The target was the protein component of ribonuclease P from Candidatus Moranbacteria.

Target sequence: MLPRKNRLLLLKDFEEIRRAGYFFSSGYIALKTKKNTGQASRFGFSIGIKFSSKAVERNRLKRQLREIIRKNINKIKTGQDTVIFVNKTKEKEFSSEKLETDLFSALKKARLIISIK

Starting binder sequence: SEEEKRAIALLNLIEKILKENFSDKEILKKIKKVAKKFSEKEFFEQLLLFIGNLDLDDRMVKLFVKVLEKKDYKKKVKKAYKTGDIVKVLDNQ

In silico complex, binder last:
């Protein structure tokens, strides 16, 4: 699971990001992101019936995405609150490799990936 | 913030309860004790985040809903669980 410092903890912050965050999308993954006033980047998930009516399938996808973020948190810029969504699709199961590719492509579009130079 | 500290405290207490193999009665008793430490609004809002962030199932949602007193909160938690879209539930109000 994500460390607590990297989790959205308040519903009001989640709502604000959904309402007013900047949207980016790649492949199966979409996100909305907004600067925060803290130092750590924080993440939340909104994966609903548009993806699957089955809670088991929604929970599996969330677990995969959390693990991808956890393993790669040091490659993601700090200071941003991000809510992650899944784009409309017929697919209910995804390889971790494909999810990682799509998530990092969306994060790169959002300028949230640390550049090595 | 103080609000975030309270949210973390509530999250920690609930996660400890969920990791044990308690009966439904014992889980409900422990959740009620936790709920007394927080406002009903705080508990309701954290439950919505739990649906989005944790692997809740029908059993756990049923037990959490029993702790809520306001009928509106019960309805919103159940709808959020069924749909998986906690923001949509709030937008209808």

All structures and effects on binding described here were predicted from computer models of the interface, not measured.

The first round tested V87I in the binder's last loop, where valine rested against target F14 and R18. Predicted affinity was essentially unchanged, and the starting design remained the parent sequence. Isoleucine kept the same partners, while binder N53 gained a hydrogen bond to the backbone of target L8. The site apparently accommodated an extra methylene group without profiting from it.

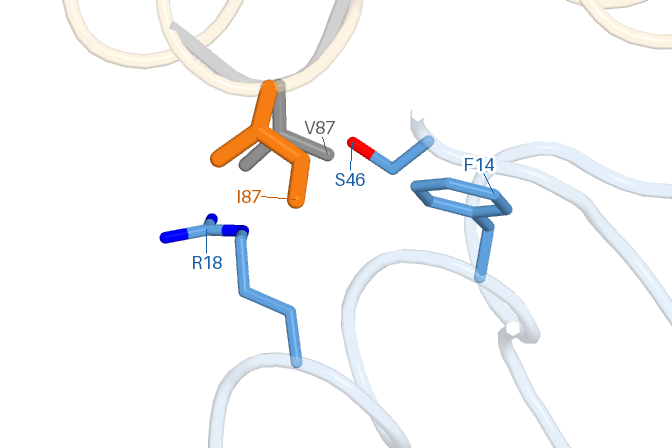
V87I is shown with target F14, R18 and S46, with the old side chain gray, the new one orange and target residues blue. Dashes in these pictures mark polar contacts in a single prediction; only those that persist from model to model count as bonds in the text.

K82W replaced a lysine in helix 5 that only grazed target I49 and R58. The modelled interaction stayed about as strong, and the mutation was set aside. Tryptophan was just as peripheral, so its large ring probably found little surface to bury, although binder Q46 gained a hydrogen bond to the backbone of target L9.

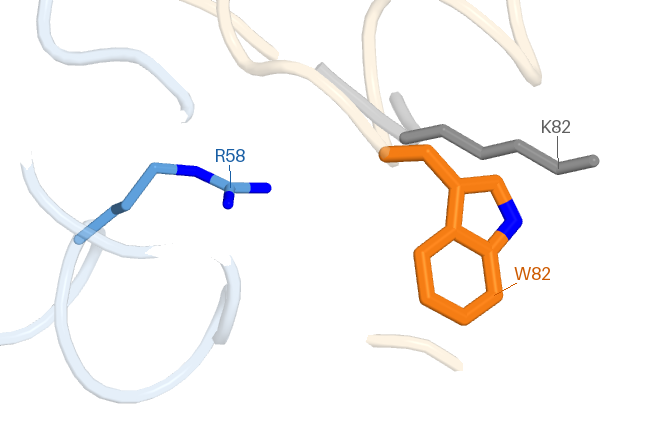
K82W is shown with target R58.

D55E lengthened a loop aspartate that lay against target N59 and formed salt bridges with R63 and R66. Predicted binding was comparable, and the parent sequence stood. Glutamate made no persistent contact with the target, which suggested that these particular salt bridges contributed little net benefit.

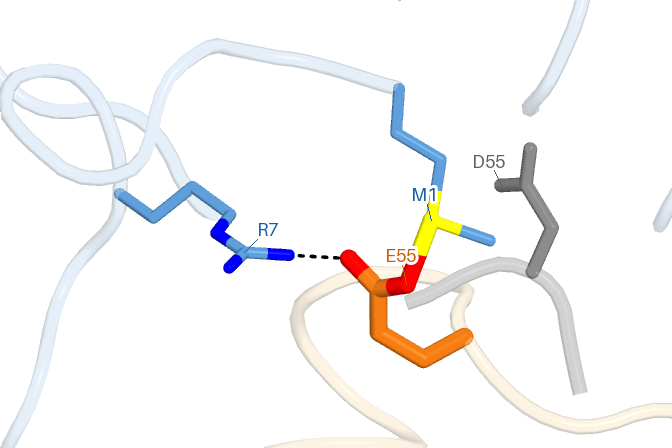
D55E is shown with target M1 and R7, the old binder superimposed on the new pose.

In helix 1, A7Y put an aromatic ring in place of an alanine that lightly brushed target L9 and L10. Predicted affinity fell, and alanine was retained. Tyrosine settled against target L10, but binder E3 and E4 lost their contacts with that leucine. The ring may have displaced its neighbours, a cost that new hydrogen bonds from binder Q46 and N53 to the target backbone did not appear to repay.

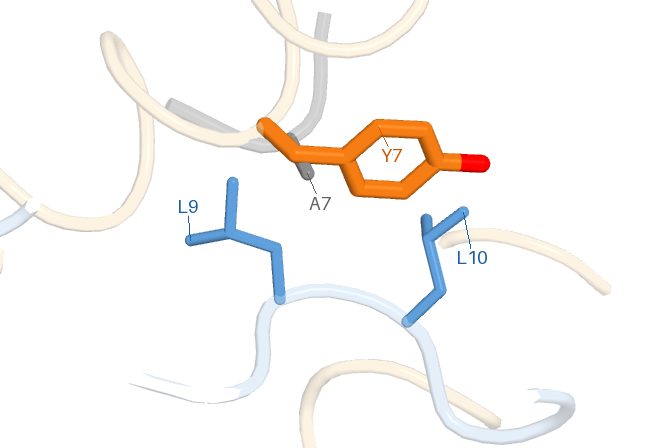
A7Y is shown with target L9 and L10.

The next round tested I8R at the adjacent position, where isoleucine leaned on target L9. Predicted binding was stronger, and this variant became the parent sequence. Arginine preserved the contact with L9, as its aliphatic stem allows. Elsewhere, binder N12 and E15 closed against target R4, and binder D55 formed a salt bridge with target R7. Binder L49 lost contact with target F14, and binder I51 lost its backbone hydrogen bond to target K62. Since the arginine had no new partner of its own, the gain may have come from a better seating against the target's N-terminal segment.

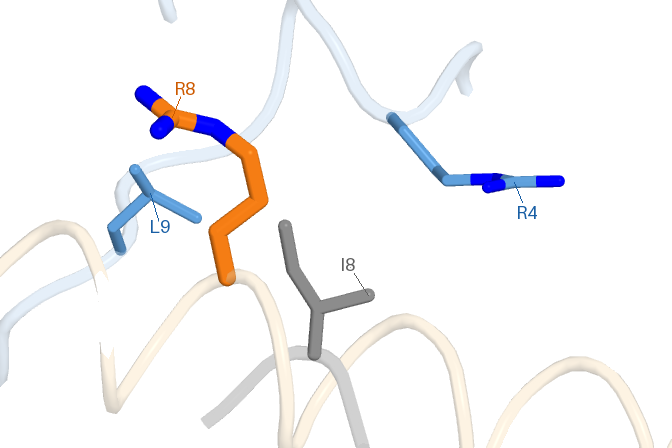
I8R is shown with target R4 and L9.

A7L returned to the helix 1 alanine, which now sat against target L9. The mutation was predicted to diminish binding sharply and was rejected. No reliable bound arrangement emerged, so leucine's contacts could not be assigned. Together with the tyrosine result, this suggested that position 7 had room for little more than a methyl group.

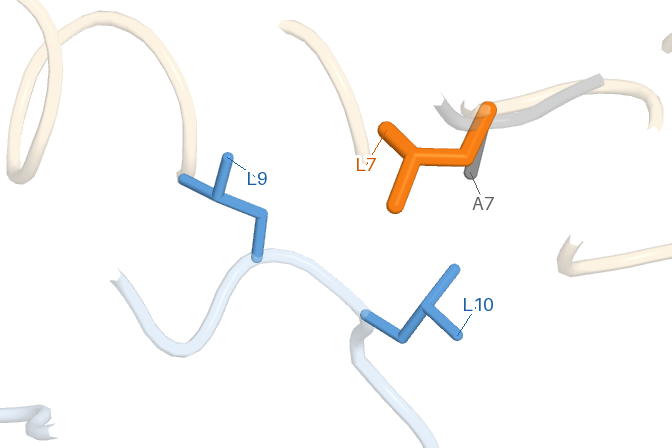
A7L is shown with target L9 and L10.

G84L added a side chain to the loop after helix 5, where glycine lay at the fringe of target I47, G48, R58 and K62. The modelled interaction became much weaker, and glycine stayed. Leucine reached target R58, and binder G52 gained a backbone hydrogen bond to target K62. These additions did not explain the decline, but the loop may have needed glycine's small size or its unusual backbone freedom.

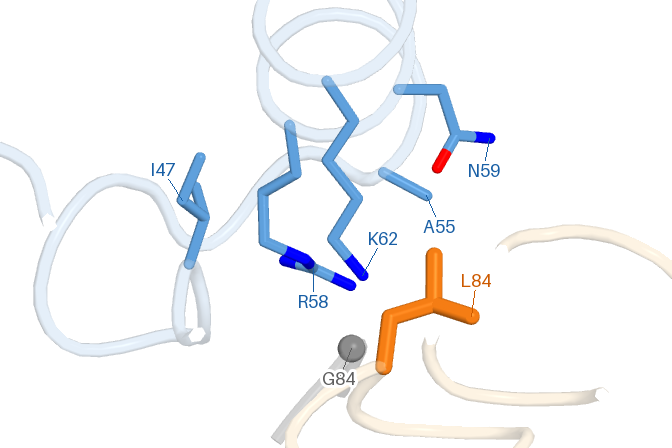
G84L is shown with target I47, A55, R58, N59 and K62.

G52Q altered a glycine in helix 3 that made only glancing contact with target F45 and K62. It was expected to reduce affinity and was not kept. Glutamine lay against target F14 and F45 and hydrogen-bonded to the F45 backbone, while its own backbone bonded to K62. However, binder T83 lost its contact with target I49 and its backbone hydrogen bond to R58. Filling this space may have pushed another part of the binder away.

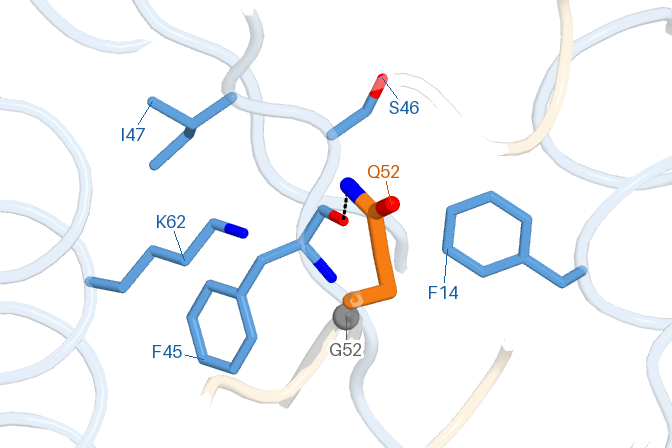
G52Q is shown with target F14, F45, S46, I47 and K62.

G84H placed an imidazole ring at the loop glycine bordering target I47, G48, R58 and K62. Predicted binding was weaker, leaving the parent sequence in place. Histidine touched target G48 and binder L49 regained target F14, but binder L54 left target K62 and binder K82 lost a backbone hydrogen bond to target R58. As with leucine, a side chain here seemed to fit poorly between the loop and the target.

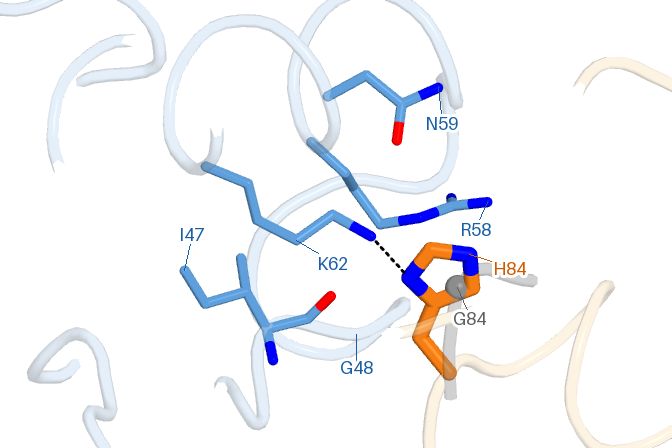
G84H is shown with target I47, G48, R58, N59 and K62.

D85I exchanged the next loop residue, an aspartate that just skimmed target G48, for a branched hydrophobe. Predicted affinity fell steeply, and the variant was discarded. The complex could not be modelled with confidence, leaving the cause uncertain. Aspartate may have supported the loop's shape or complemented the target's positive charge, neither of which isoleucine would do as well.

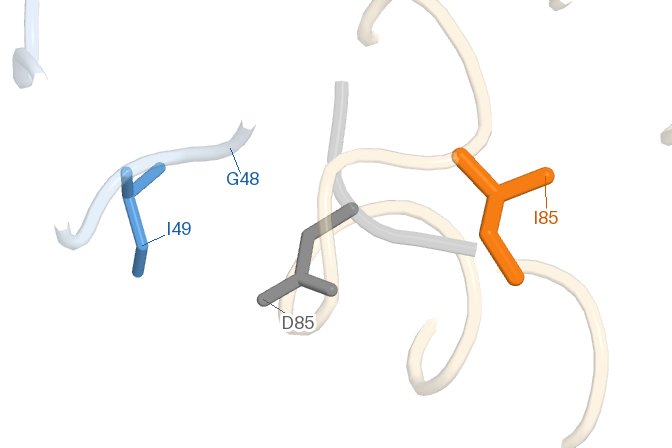
D85I is shown with target G48 and I49, the variant superimposed on the earlier design's pose.

Near the start of helix 1, E3W replaced a glutamate that lay along target L10 and formed a salt bridge with K12. Predicted binding was far weaker, so glutamate was retained. This variant also lacked a dependable bound structure. Tryptophan could not pair with a lysine as a carboxylate does, and losing that attraction was a plausible cause.

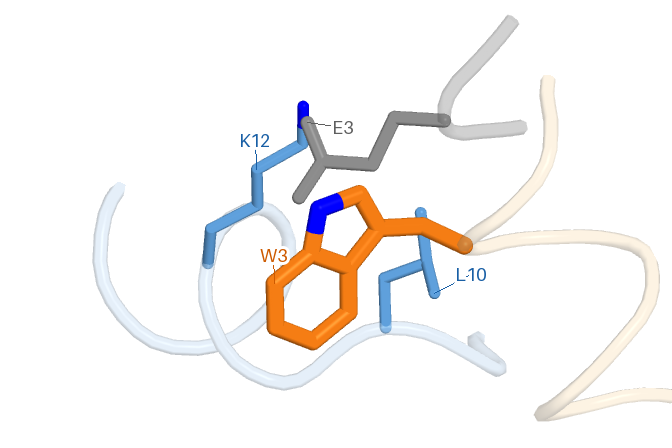
E3W is shown with target L10 and K12.

G84Q tried a flexible, polar side chain at the glycine beside target I47, G48, R58 and K62. The modelled interaction weakened greatly, and the mutation was dropped. Glutamine contacted target I47 and G48, and some contacts formed elsewhere, but binder E15 drew away from target R4 and binder L54 from target N59 and K62. Aliphatic, aromatic and polar replacements had all fared worse than glycine, pointing to a constraint of space or backbone shape.

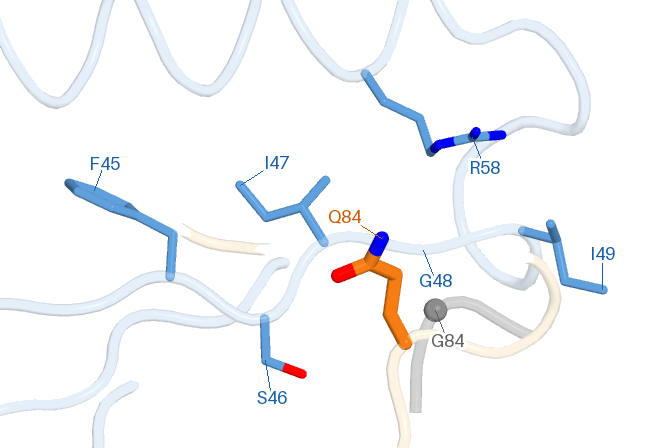
G84Q is shown with target F45, S46, I47, G48, I49 and R58, the old binder superimposed on the new pose.

In helix 3, E45Y replaced a glutamate that rested on target L11. Predicted affinity declined, and the parent sequence was unchanged. Tyrosine kept that contact, and binder I51 and L56 gained backbone hydrogen bonds to the target. Meanwhile, binder L11 lost target R4, and binder L54 lost target N59 and K62. The ring may have shifted the binder without adding a partner, while also removing a charge suited to this basic target.

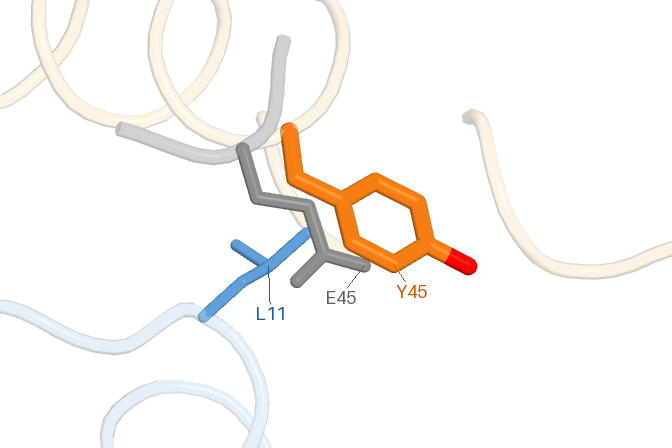
E45Y is shown with target L11.

L11D introduced a charge into helix 1, at a binder leucine that lay against target R4. No appreciable change in affinity was predicted, and leucine stayed. Aspartate formed a salt bridge with target R7 and touched L9, and binder R8 hydrogen-bonded to the backbone of target R4. Binder E15 and L54 lost contacts, however, so the gains and losses may have roughly cancelled.

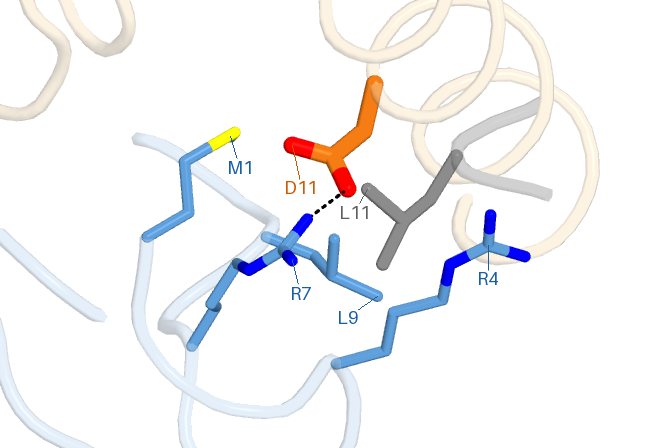
L11D is shown with target M1, R4, R7 and L9.

F50H changed a helix 3 phenylalanine that only just reached target R7. The mutation was predicted to diminish binding and was not adopted. Histidine hydrogen-bonded to the backbone of target L8, but binder E15 slipped from target R4, and binder L54 from target N59 and K62. The same losses had been tolerated with L11D, so they were an incomplete explanation. The larger, more hydrophobic ring may also have supported the binder's own fold.

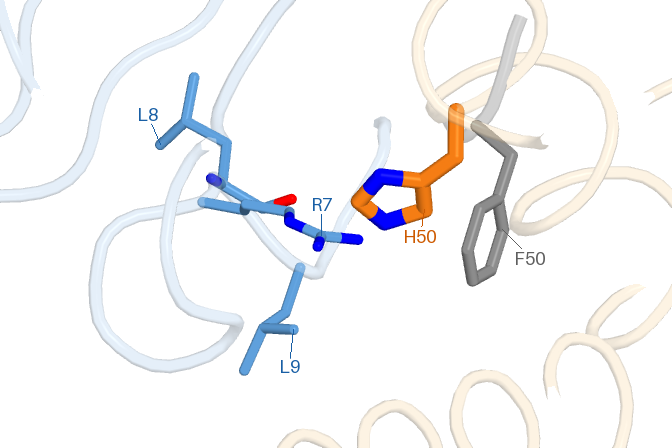
F50H is shown with target R7, L8 and L9.

D55R reversed the charge of the loop aspartate, which in this parent sequence touched target M1 and formed salt bridges with R7 and R66. Predicted affinity dropped markedly, and aspartate was kept. Arginine made only marginal contact with M1, and the salt bridges disappeared. Because glutamate had earlier been tolerated without steady salt bridges, repulsion from the target's arginines seemed a likelier cause than the lost pairing alone.

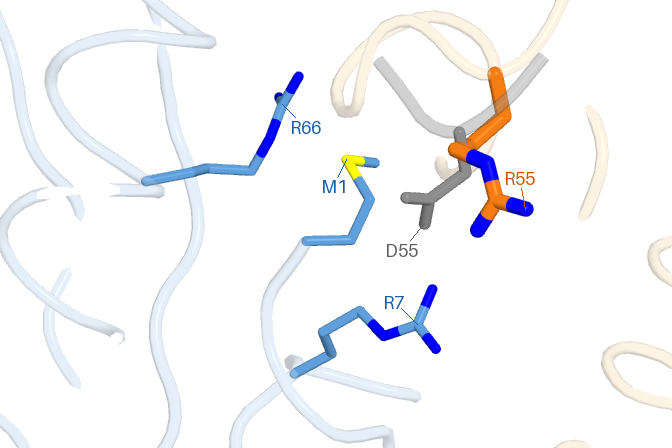
D55R is shown with target M1, R7 and R66.

L54G removed the side chain of a loop leucine that pressed against target N59 and K62. Predicted binding was much stronger, and the variant became the parent sequence, now carrying I8R+L54G. Glycine lay only loosely against target N59, K62 and R66. The backbones of binder I51 and G52 both hydrogen-bonded to target K62, and binder K19 reached target M1, although binder T83 gave up some contacts with target I49 and R58. Removing the leucine probably let the end of helix 3 approach the target more closely, or relieved strain in the loop.

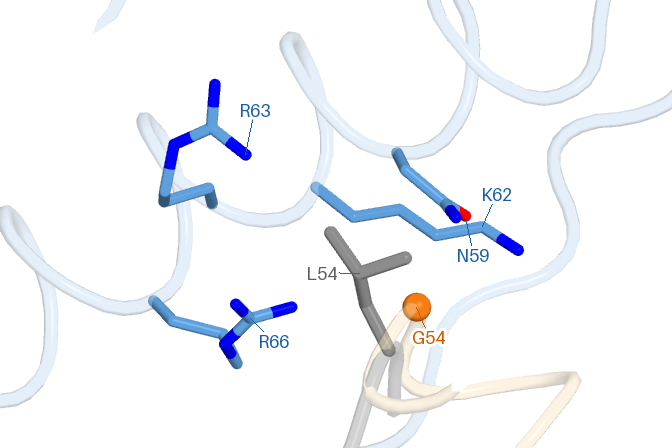
L54G is shown with target N59, K62, R63 and R66.

E3K put a positive charge in place of the glutamate that lay along target L10 and paired with K12. The mutation was expected to reduce affinity substantially and was rejected. Lysine scarcely reached L10 and had no salt bridge. Despite some gains elsewhere, binder E15, L18 and F50 lost close contact with target R4, M1 and R7, respectively. Tryptophan and lysine had both removed the carboxylate, which suggested that its attraction to target K12 helped anchor helix 1.

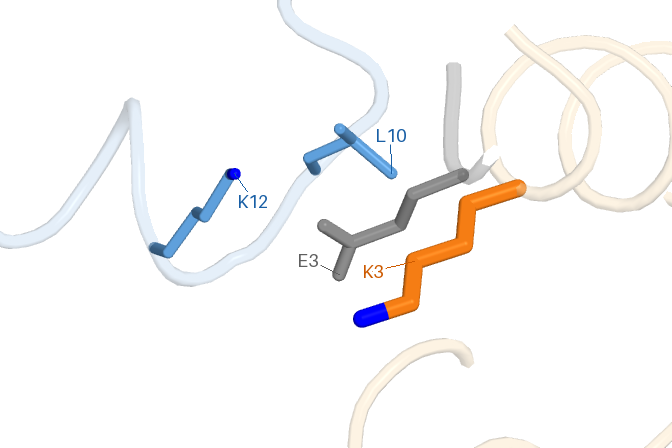
E3K is shown with target L10 and K12.

The best design overall was I8R+L54G, which had a confidently modelled interface and far stronger predicted binding than the starting design.

Final binder sequence: SEEEKRARALLNLIEKILKENFSDKEILKKIKKVAKKFSEKEFFEQLLLFIGNGDLDDRMVKLFVKVLEKKDYKKKVKKAYKTGDIVKVLDNQ

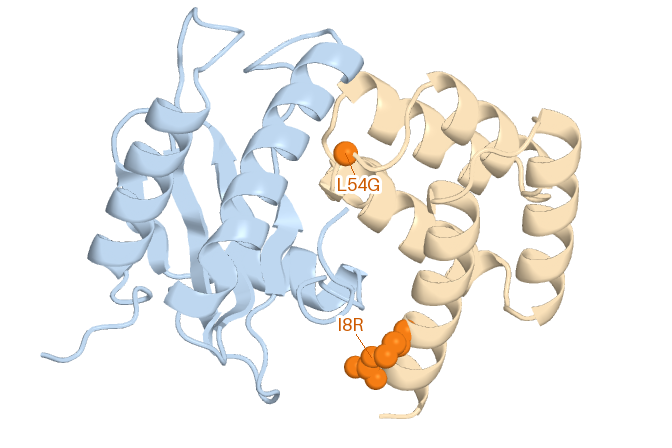
The final complex is shown with the target pale blue, the binder pale orange and the side chains that differ from the start as orange spheres.

Taken together, the predictions favored a binder that covered the target's exposed hydrophobic residues and met its basic ones with acids or backbone carbonyls. Target L9, L10, L11 and F14 were covered by binder A7, L49, I86, V87 and L90, together with the stems of E3, E4, R8 and E45. The acid at position 3 facing target K12 appeared especially important. Binder E15 paired with target R4, D55 with target R7 and R66, and D85 with target R18. Arginine was preferred to isoleucine at position 8, and phenylalanine to histidine at position 50, while positions 11, 82 and 87 tolerated the alternatives tried.

Around target I49, R58, N59, K62 and R66, the models favored close approach by the binder's backbone, with hydrogen bonds from positions 51 to 53, 56 and 81 to 83. Glycine was preferred at 52, 54 and 84, and alanine at 7. The predictions argued against enlarging these small residues, placing positive charge at 3 or 55, and replacing the acids at 3, 45 or 85 with bulky hydrophobic groups, even where a new side chain made contacts of its own.